# Shaping a minibinder against an extradiol dioxygenase

Target, an extradiol dioxygenase from Rhodobacterales: MKATAEVKQALHAVALVVPDYDAAIAFYCGQLGWHLAEDIDQGHKRWVRILPPGATQGSLILAQASGPEQSAAIGNQFGGRVGLFLTTDDFARDHARMLAQGVHFEEAPRSEPYGTVAVWQDPFGNRWDLLEFTSA

Starting binder, 68 residues: GSSSLSEDEKEELKVLLAIMERYAKNHERWVKELKEEGGSDEEIKAYIAAAKKMMEAFMAIYEKRAAQ

A model of the two together, with the target as the first chain:
Amino acid sequence: MKATAEVKQALHAVALVVPDYDAAIAFYCGQLGWHLAEDIDQGHKRWVRILPPGATQGSLILAQASGPEQSAAIGNQFGGRVGLFLTTDDFARDHARMLAQGVHFEEAPRSEPYGTVAVWQDPFGNRWDLLEFTSA
Amino acid sequence: GSSSLSEDEKEELKVLLAIMERYAKNHERWVKELKEEGGSDEEIKAYIAAAKKMMEAFMAIYEKRAAQ
């Protein structure tokens, strides 16, 4: 089999608008065990990038809200929809770990054609799926 | 704070307070729901500990910003 063309792109990060860099680090890194990949003071702002445990791609850039427009986006940058999708290789393990850390899940886990899923919230109101894709 | 905050800084403090209030109200509701659904004492303690930690972080942020 021959690949017609090789394209090398990746989604490096998504910006998440938060009320404060350190509040977001405390939750994602301190409670969820995410890695603080970069935290660089650039004067008027910080470059803060965090990664899920074991991830090499799909990071978040924490964007501390500045001004009324950005502040209004906290918890609302996805229009109230589930806008973020955290995949796991072991749903039961990670769901139990997140519950033990006091993470709010909106629902009991459910089976969908694509996998096992449950919606959870961070403290800022952002809605996430925790998702384990089917192996089929 | 005691000094003149810009209009943007005042709006940011209002948003931070609203987020703190929303979190506290949501957390109280979540604890009630967990108890009603038969959540274990350990799960309930985890929720309470998480809220305490996050509210301390919010308060520290609020105090820092209000003191500029």

The binder's two helices lie across a hydrophobic target patch formed by P19, F27, P123 and F124, flanked by acidic D20 and a loop carrying H104. All structures and outcomes here come from prediction, with no binding measured. Each variant is compared with the baseline, the best design so far, and substitutions always belong to the binder.

## Helix 2 and its surroundings

Problem: Binder A57 has no steady target contact. What does A57V do?

Solution: Computed binding goes up sharply, and this variant becomes the baseline. Valine reaches target A26, probably filling a small hydrophobic gap. Nearby, binder A50 gains a backbone hydrogen bond to target Q31.

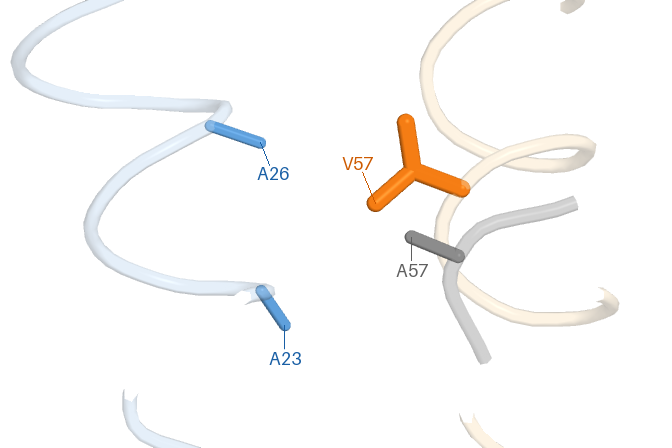
A57V beside target A23 and A26, with the old side chain gray, the new orange and target residues blue. Only one of the repeated predictions is pictured each time, with dashes for its possible hydrogen bonds; some don't hold up in repeat predictions, and the text doesn't count them.

Problem: Binder Y47 rests against target G102 and V103, while binder R29 and A46 graze target H104 and A100, respectively. How do R29M, A46S and Y47P fare?

Solution: The variant underperforms badly in silico. Serine meets target A100, but proline only skims the surface, methionine makes no steady contact, and binder W30 loses its hydrogen bond to target H104. Trading an aromatic ring for helix-disrupting proline may contribute.

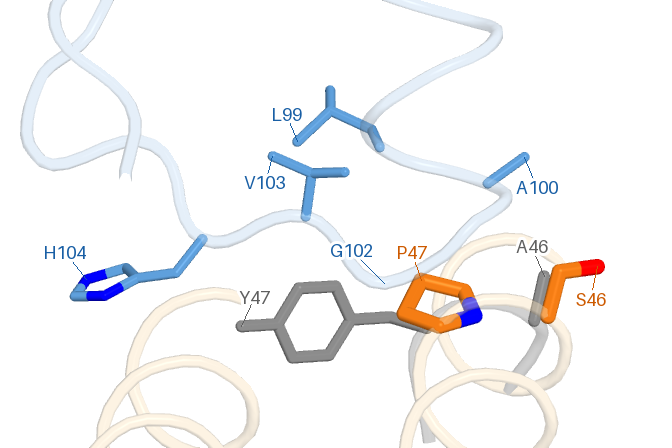
Y47P and A46S near target A100, G102 and V103.

Problem: Binder I61 touches target D20, D22 and A23. What follows from I61V?

Solution: Computed binding is essentially unchanged, and the baseline stays. Valine keeps only target D20, suggesting that the extra bulk matters little.

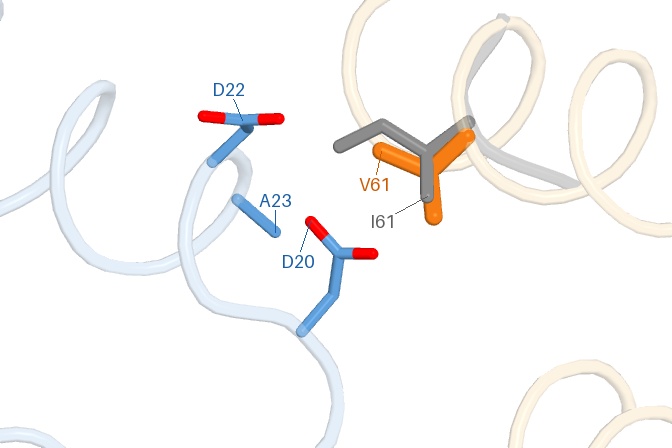
I61V with target D20, D22 and A23.

Problem: Binder A50 sits against target Q101, its backbone bonded to target Q31. What happens with A50R?

Solution: Computed binding drops steeply. The binder cannot be placed reliably, perhaps because arginine needs more room than this close approach allows.

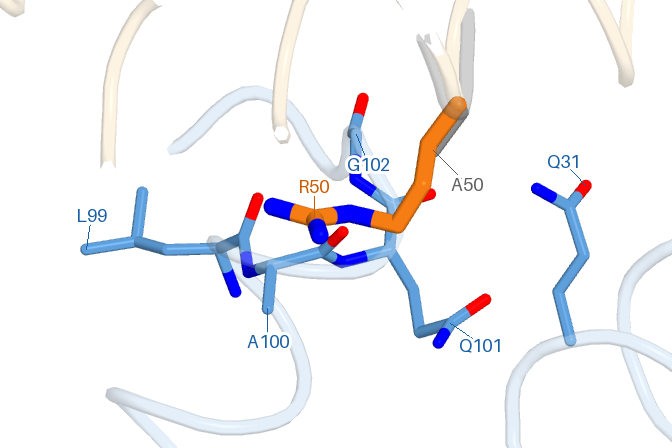
A50R laid onto the baseline pose, near target Q31 and Q101.

## The central patch and its rim

Problem: Binder Y23 leans on target P123, and binder E33 brushes target H104. What comes of Y23F with E33N?

Solution: Computed binding goes down. Phenylalanine still meets target P123, asparagine has no steady partner, and contacts with target Q31 and A26 are lost elsewhere. The local contacts offer no clear cause.

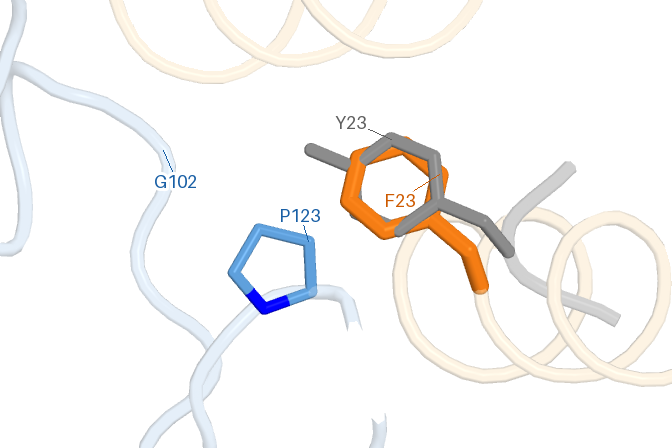
Y23F beside target G102 and P123.

Problem: How does A50K compare with the alanine next to target Q31 and Q101?

Solution: It underperforms by a wide margin in silico. Lysine hydrogen-bonds to target Q101, but binder M54 loses target A23 and Q31. A long side chain here probably props the helix away from the surface.

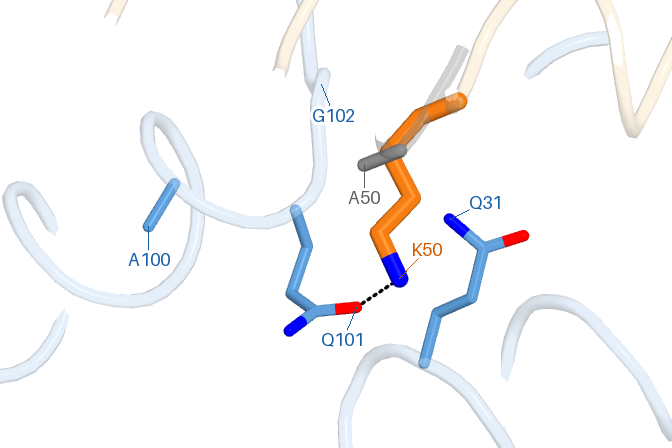
A50K beside target Q31 and Q101.

Problem: Binder Y23 touches target P123, binder W30 bonds to target H104, and binder M54 nestles among target A23, F27, Q31 and P123. What do Y23F, W30R and M54F do together?

Solution: Computed binding falls heavily, and no dependable arrangement emerges. Losing tryptophan or forcing a rigid ring into methionine's place could be responsible.

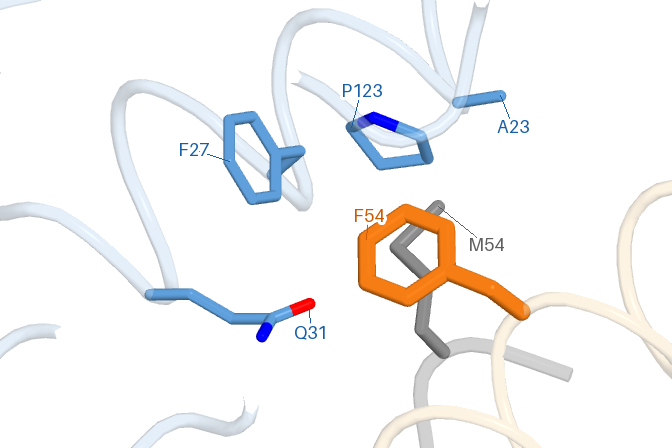
M54F among target A23, F27, Q31 and P123.

Problem: What if M54Q alone replaces the methionine touching target A23, F27, Q31 and P123?

Solution: The variant greatly underperforms in silico. The binder shifts, and glutamine retains only target P123. Although similar in length, its polar side chain probably suits this hydrophobic patch poorly.

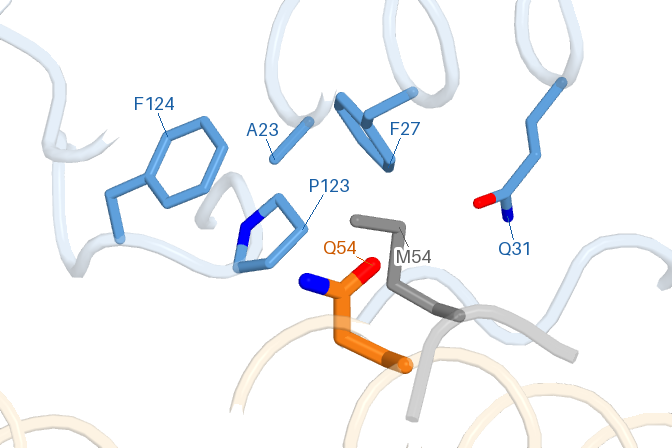
M54Q near target F27, P123 and F124.

Problem: Binder I19 contacts target P19 and I74, and binder R22 hydrogen-bonds to the target F124 backbone. How do I19W and R22F fare?

Solution: Computed binding goes far down. Tryptophan adds contact with target F124, but phenylalanine cannot replace arginine's hydrogen bond. That loss, or the added bulk, may be the cause.

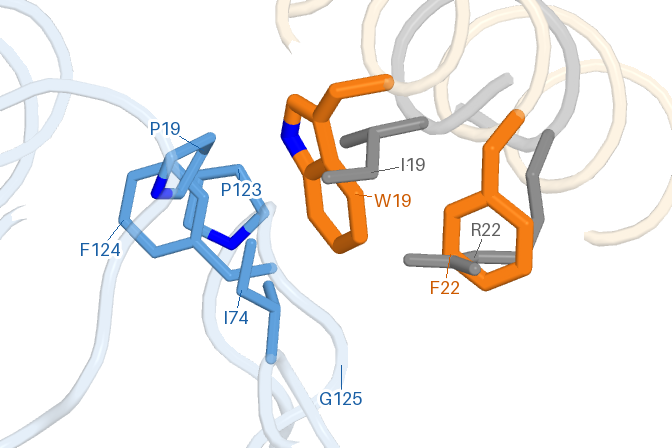
I19W and R22F with target P19, I74 and F124.

Problem: Binder Y47 covers target G102 and V103, binder V57 meets target A26, and binder L34 has no steady partner. What follows from L34V, Y47T and V57M?

Solution: A large loss of computed binding follows. Threonine hardly reaches target G102, and binder V34 stays out of contact. Binder M57 touches target A23 and A26, while binder M54 loses target A23 and Q31. Both the missing ring and crowding near the center are plausible reasons.

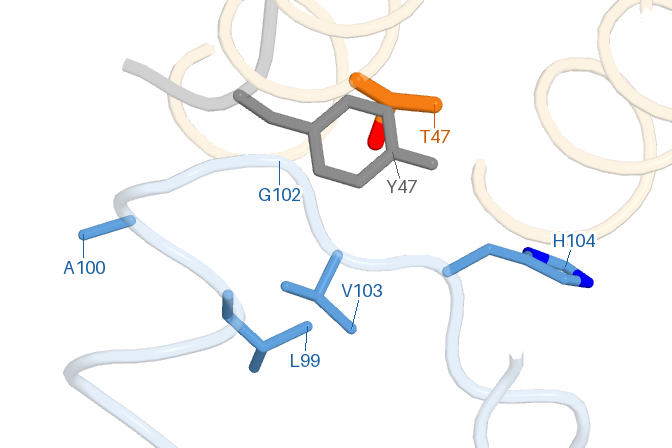
Y47T near target G102 and V103.

Problem: Binder D8 skims target G67 and P68, while binder F58 lies against target A23, P123 and F124. What do D8E and F58Y change?

Solution: In silico, the pair underperforms severely. Glutamate settles against target P68, and tyrosine exchanges phenylalanine's partners for target P19. Its hydroxyl may be hard to bury, though that substitution is not tested alone.

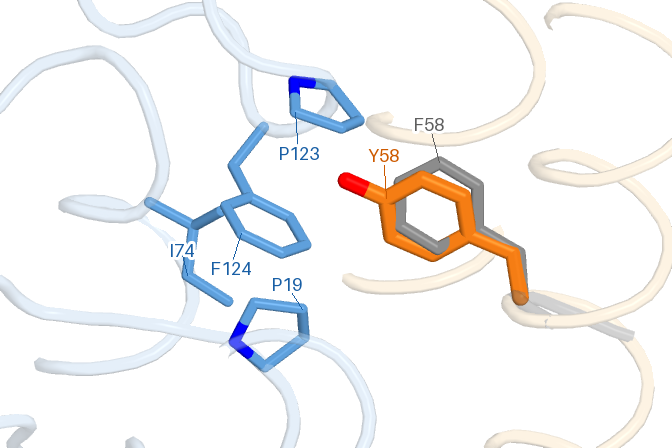
F58Y near target P19, P123 and F124, with the old binder laid onto the new pose.

## Along the length of both helices

Problem: Binder R65 forms a salt bridge with target D20 and a hydrogen bond to the target P19 backbone. What does R65A do?

Solution: Computed binding goes down sharply. Alanine makes neither interaction, suggesting that arginine anchors this end of helix 2.

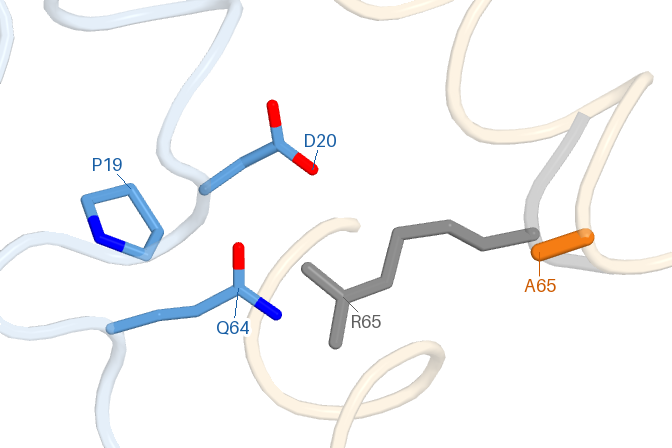
R65A with target P19, D20 and Q64.

Problem: Binder M54 spans target A23, F27, Q31 and P123. How does M54V compare?

Solution: It strongly underperforms in silico. Valine touches only target P123, so being hydrophobic seems insufficient without methionine's flexible reach.

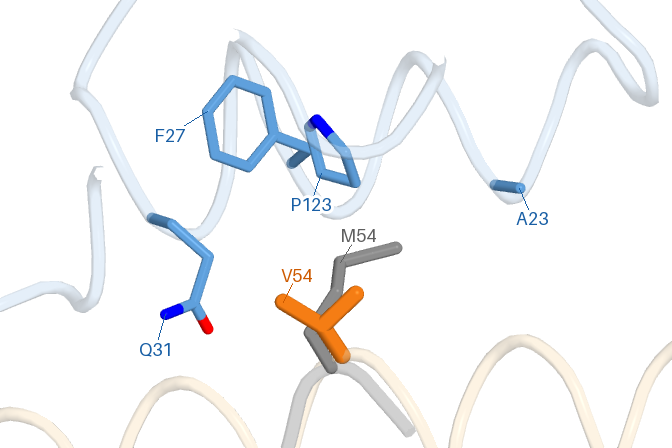
M54V among target A23, F27, Q31 and P123.

Problem: Binder E37 lacks a steady contact, binder A46 grazes target A100, and binder Y47 covers target G102 and V103. What comes of E37D, A46G and Y47E?

Solution: Computed binding plunges, leaving the binder's placement uncertain. A charge replacing the ring could spoil packing, and glycine could loosen the helix.

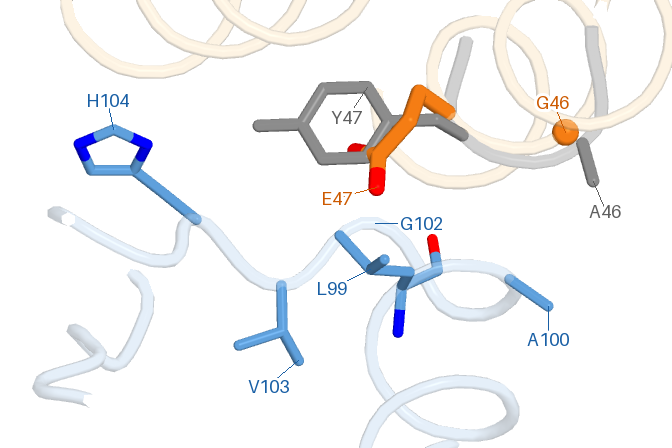
Y47E and A46G laid onto the baseline pose, near target A100, G102 and V103.

Problem: Binder I61 meets target D20, D22 and A23, while binder K64 has no steady partner. How do I61A and K64R fare?

Solution: The variant outperforms in silico, and both substitutions join A57V in the baseline. Arginine forms salt bridges with target D20 and D22, while alanine still touches D20. The charge pairing probably helps, and the smaller neighbor may give it room.

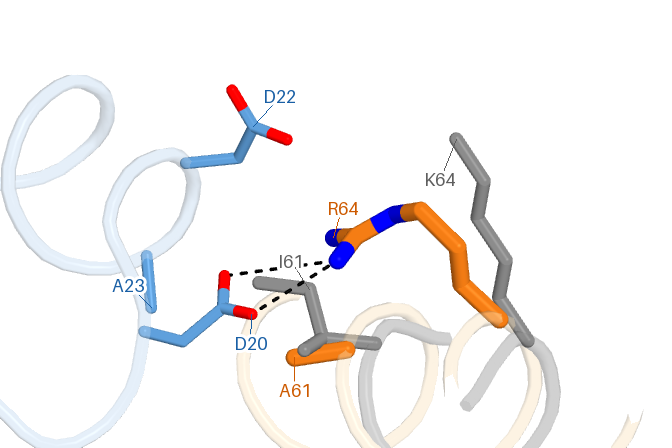
I61A and K64R with target D20, D22 and A23.

Problem: Binder V15 rests on target S71, and binder Y23 on target P123. What happens with V15A and Y23M?

Solution: Computed binding falls a long way. Alanine scarcely reaches target S71, while methionine keeps target P123. Reduced packing or the missing aromatic face might explain it.

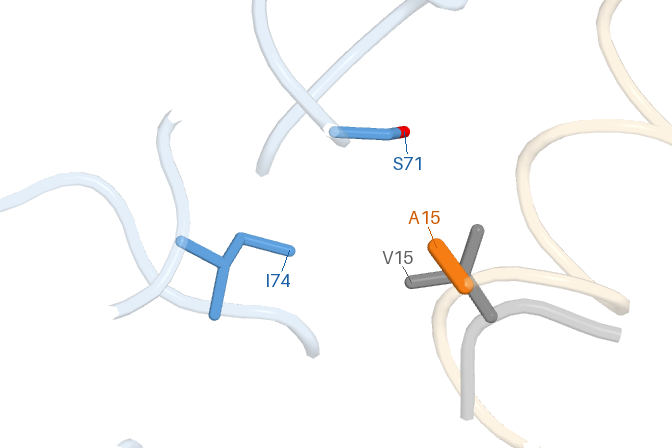
V15A beside target S71 and I74.

Problem: Binder E11 in helix 1 and G39 in the connecting loop have no steady contacts, and binder A50 touches target Q101. What do E11L, G39Y and A50G do?

Solution: Computed binding goes up, and all three are kept. Leucine meets target P68, tyrosine meets target L99, and glycine restores the backbone hydrogen bond to target Q31. These gains apparently outweigh helix 1 losing contacts with target S71, I74 and F124, though no single substitution can be credited.

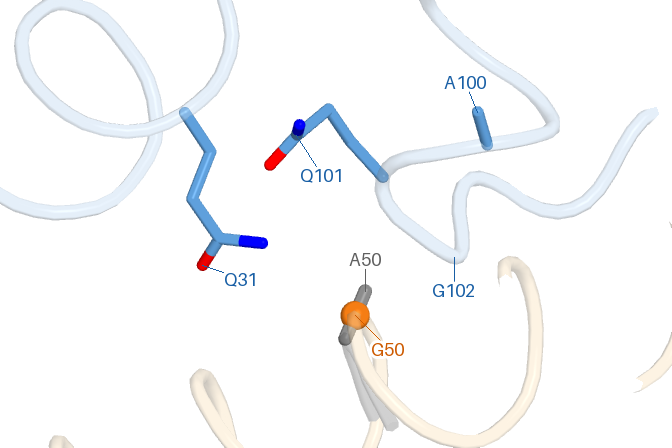
A50G beside target Q31 and Q101.

## The whole interface

The best design carries E11L, G39Y, A50G, V at position 57 from A57V, I61A and K64R, and far outperforms the start in silico: GSSSLSEDEKLELKVLLAIMERYAKNHERWVKELKEEGYSDEEIKAYIAGAKKMMEVFMAAYERRAAQ

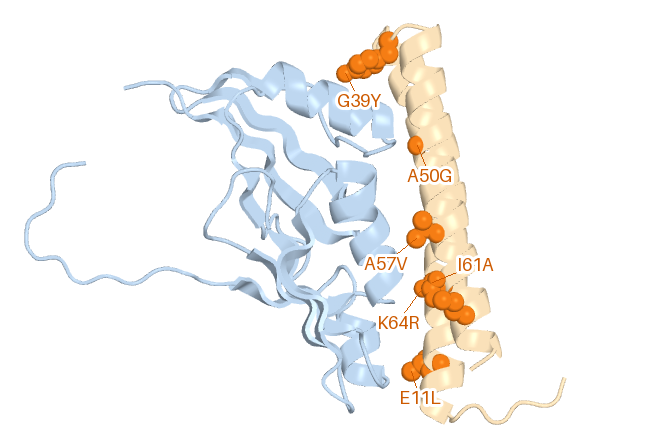
The final complex, with the target pale blue, the binder pale orange and substituted side chains as orange spheres.

The predictions favor a hydrophobic center on the binder: flexible M54 against target F27 and P123, compact V57 against target A26, and aromatic F58 against target P123 and F124. Binder position 50 does best small, as alanine or glycine. Target D20 and D22 favor arginines, with direct support for binder R65 and joint support for R64 beside a small A61.

Variants with several substitutions suggest, less firmly, keeping binder Y23, W30 and Y47 aromatic and adding hydrophobic side chains at positions 11 and 39. The predictions argue against long, charged residues at binder position 50, polar or short ones at 54, and removing the arginine at 65.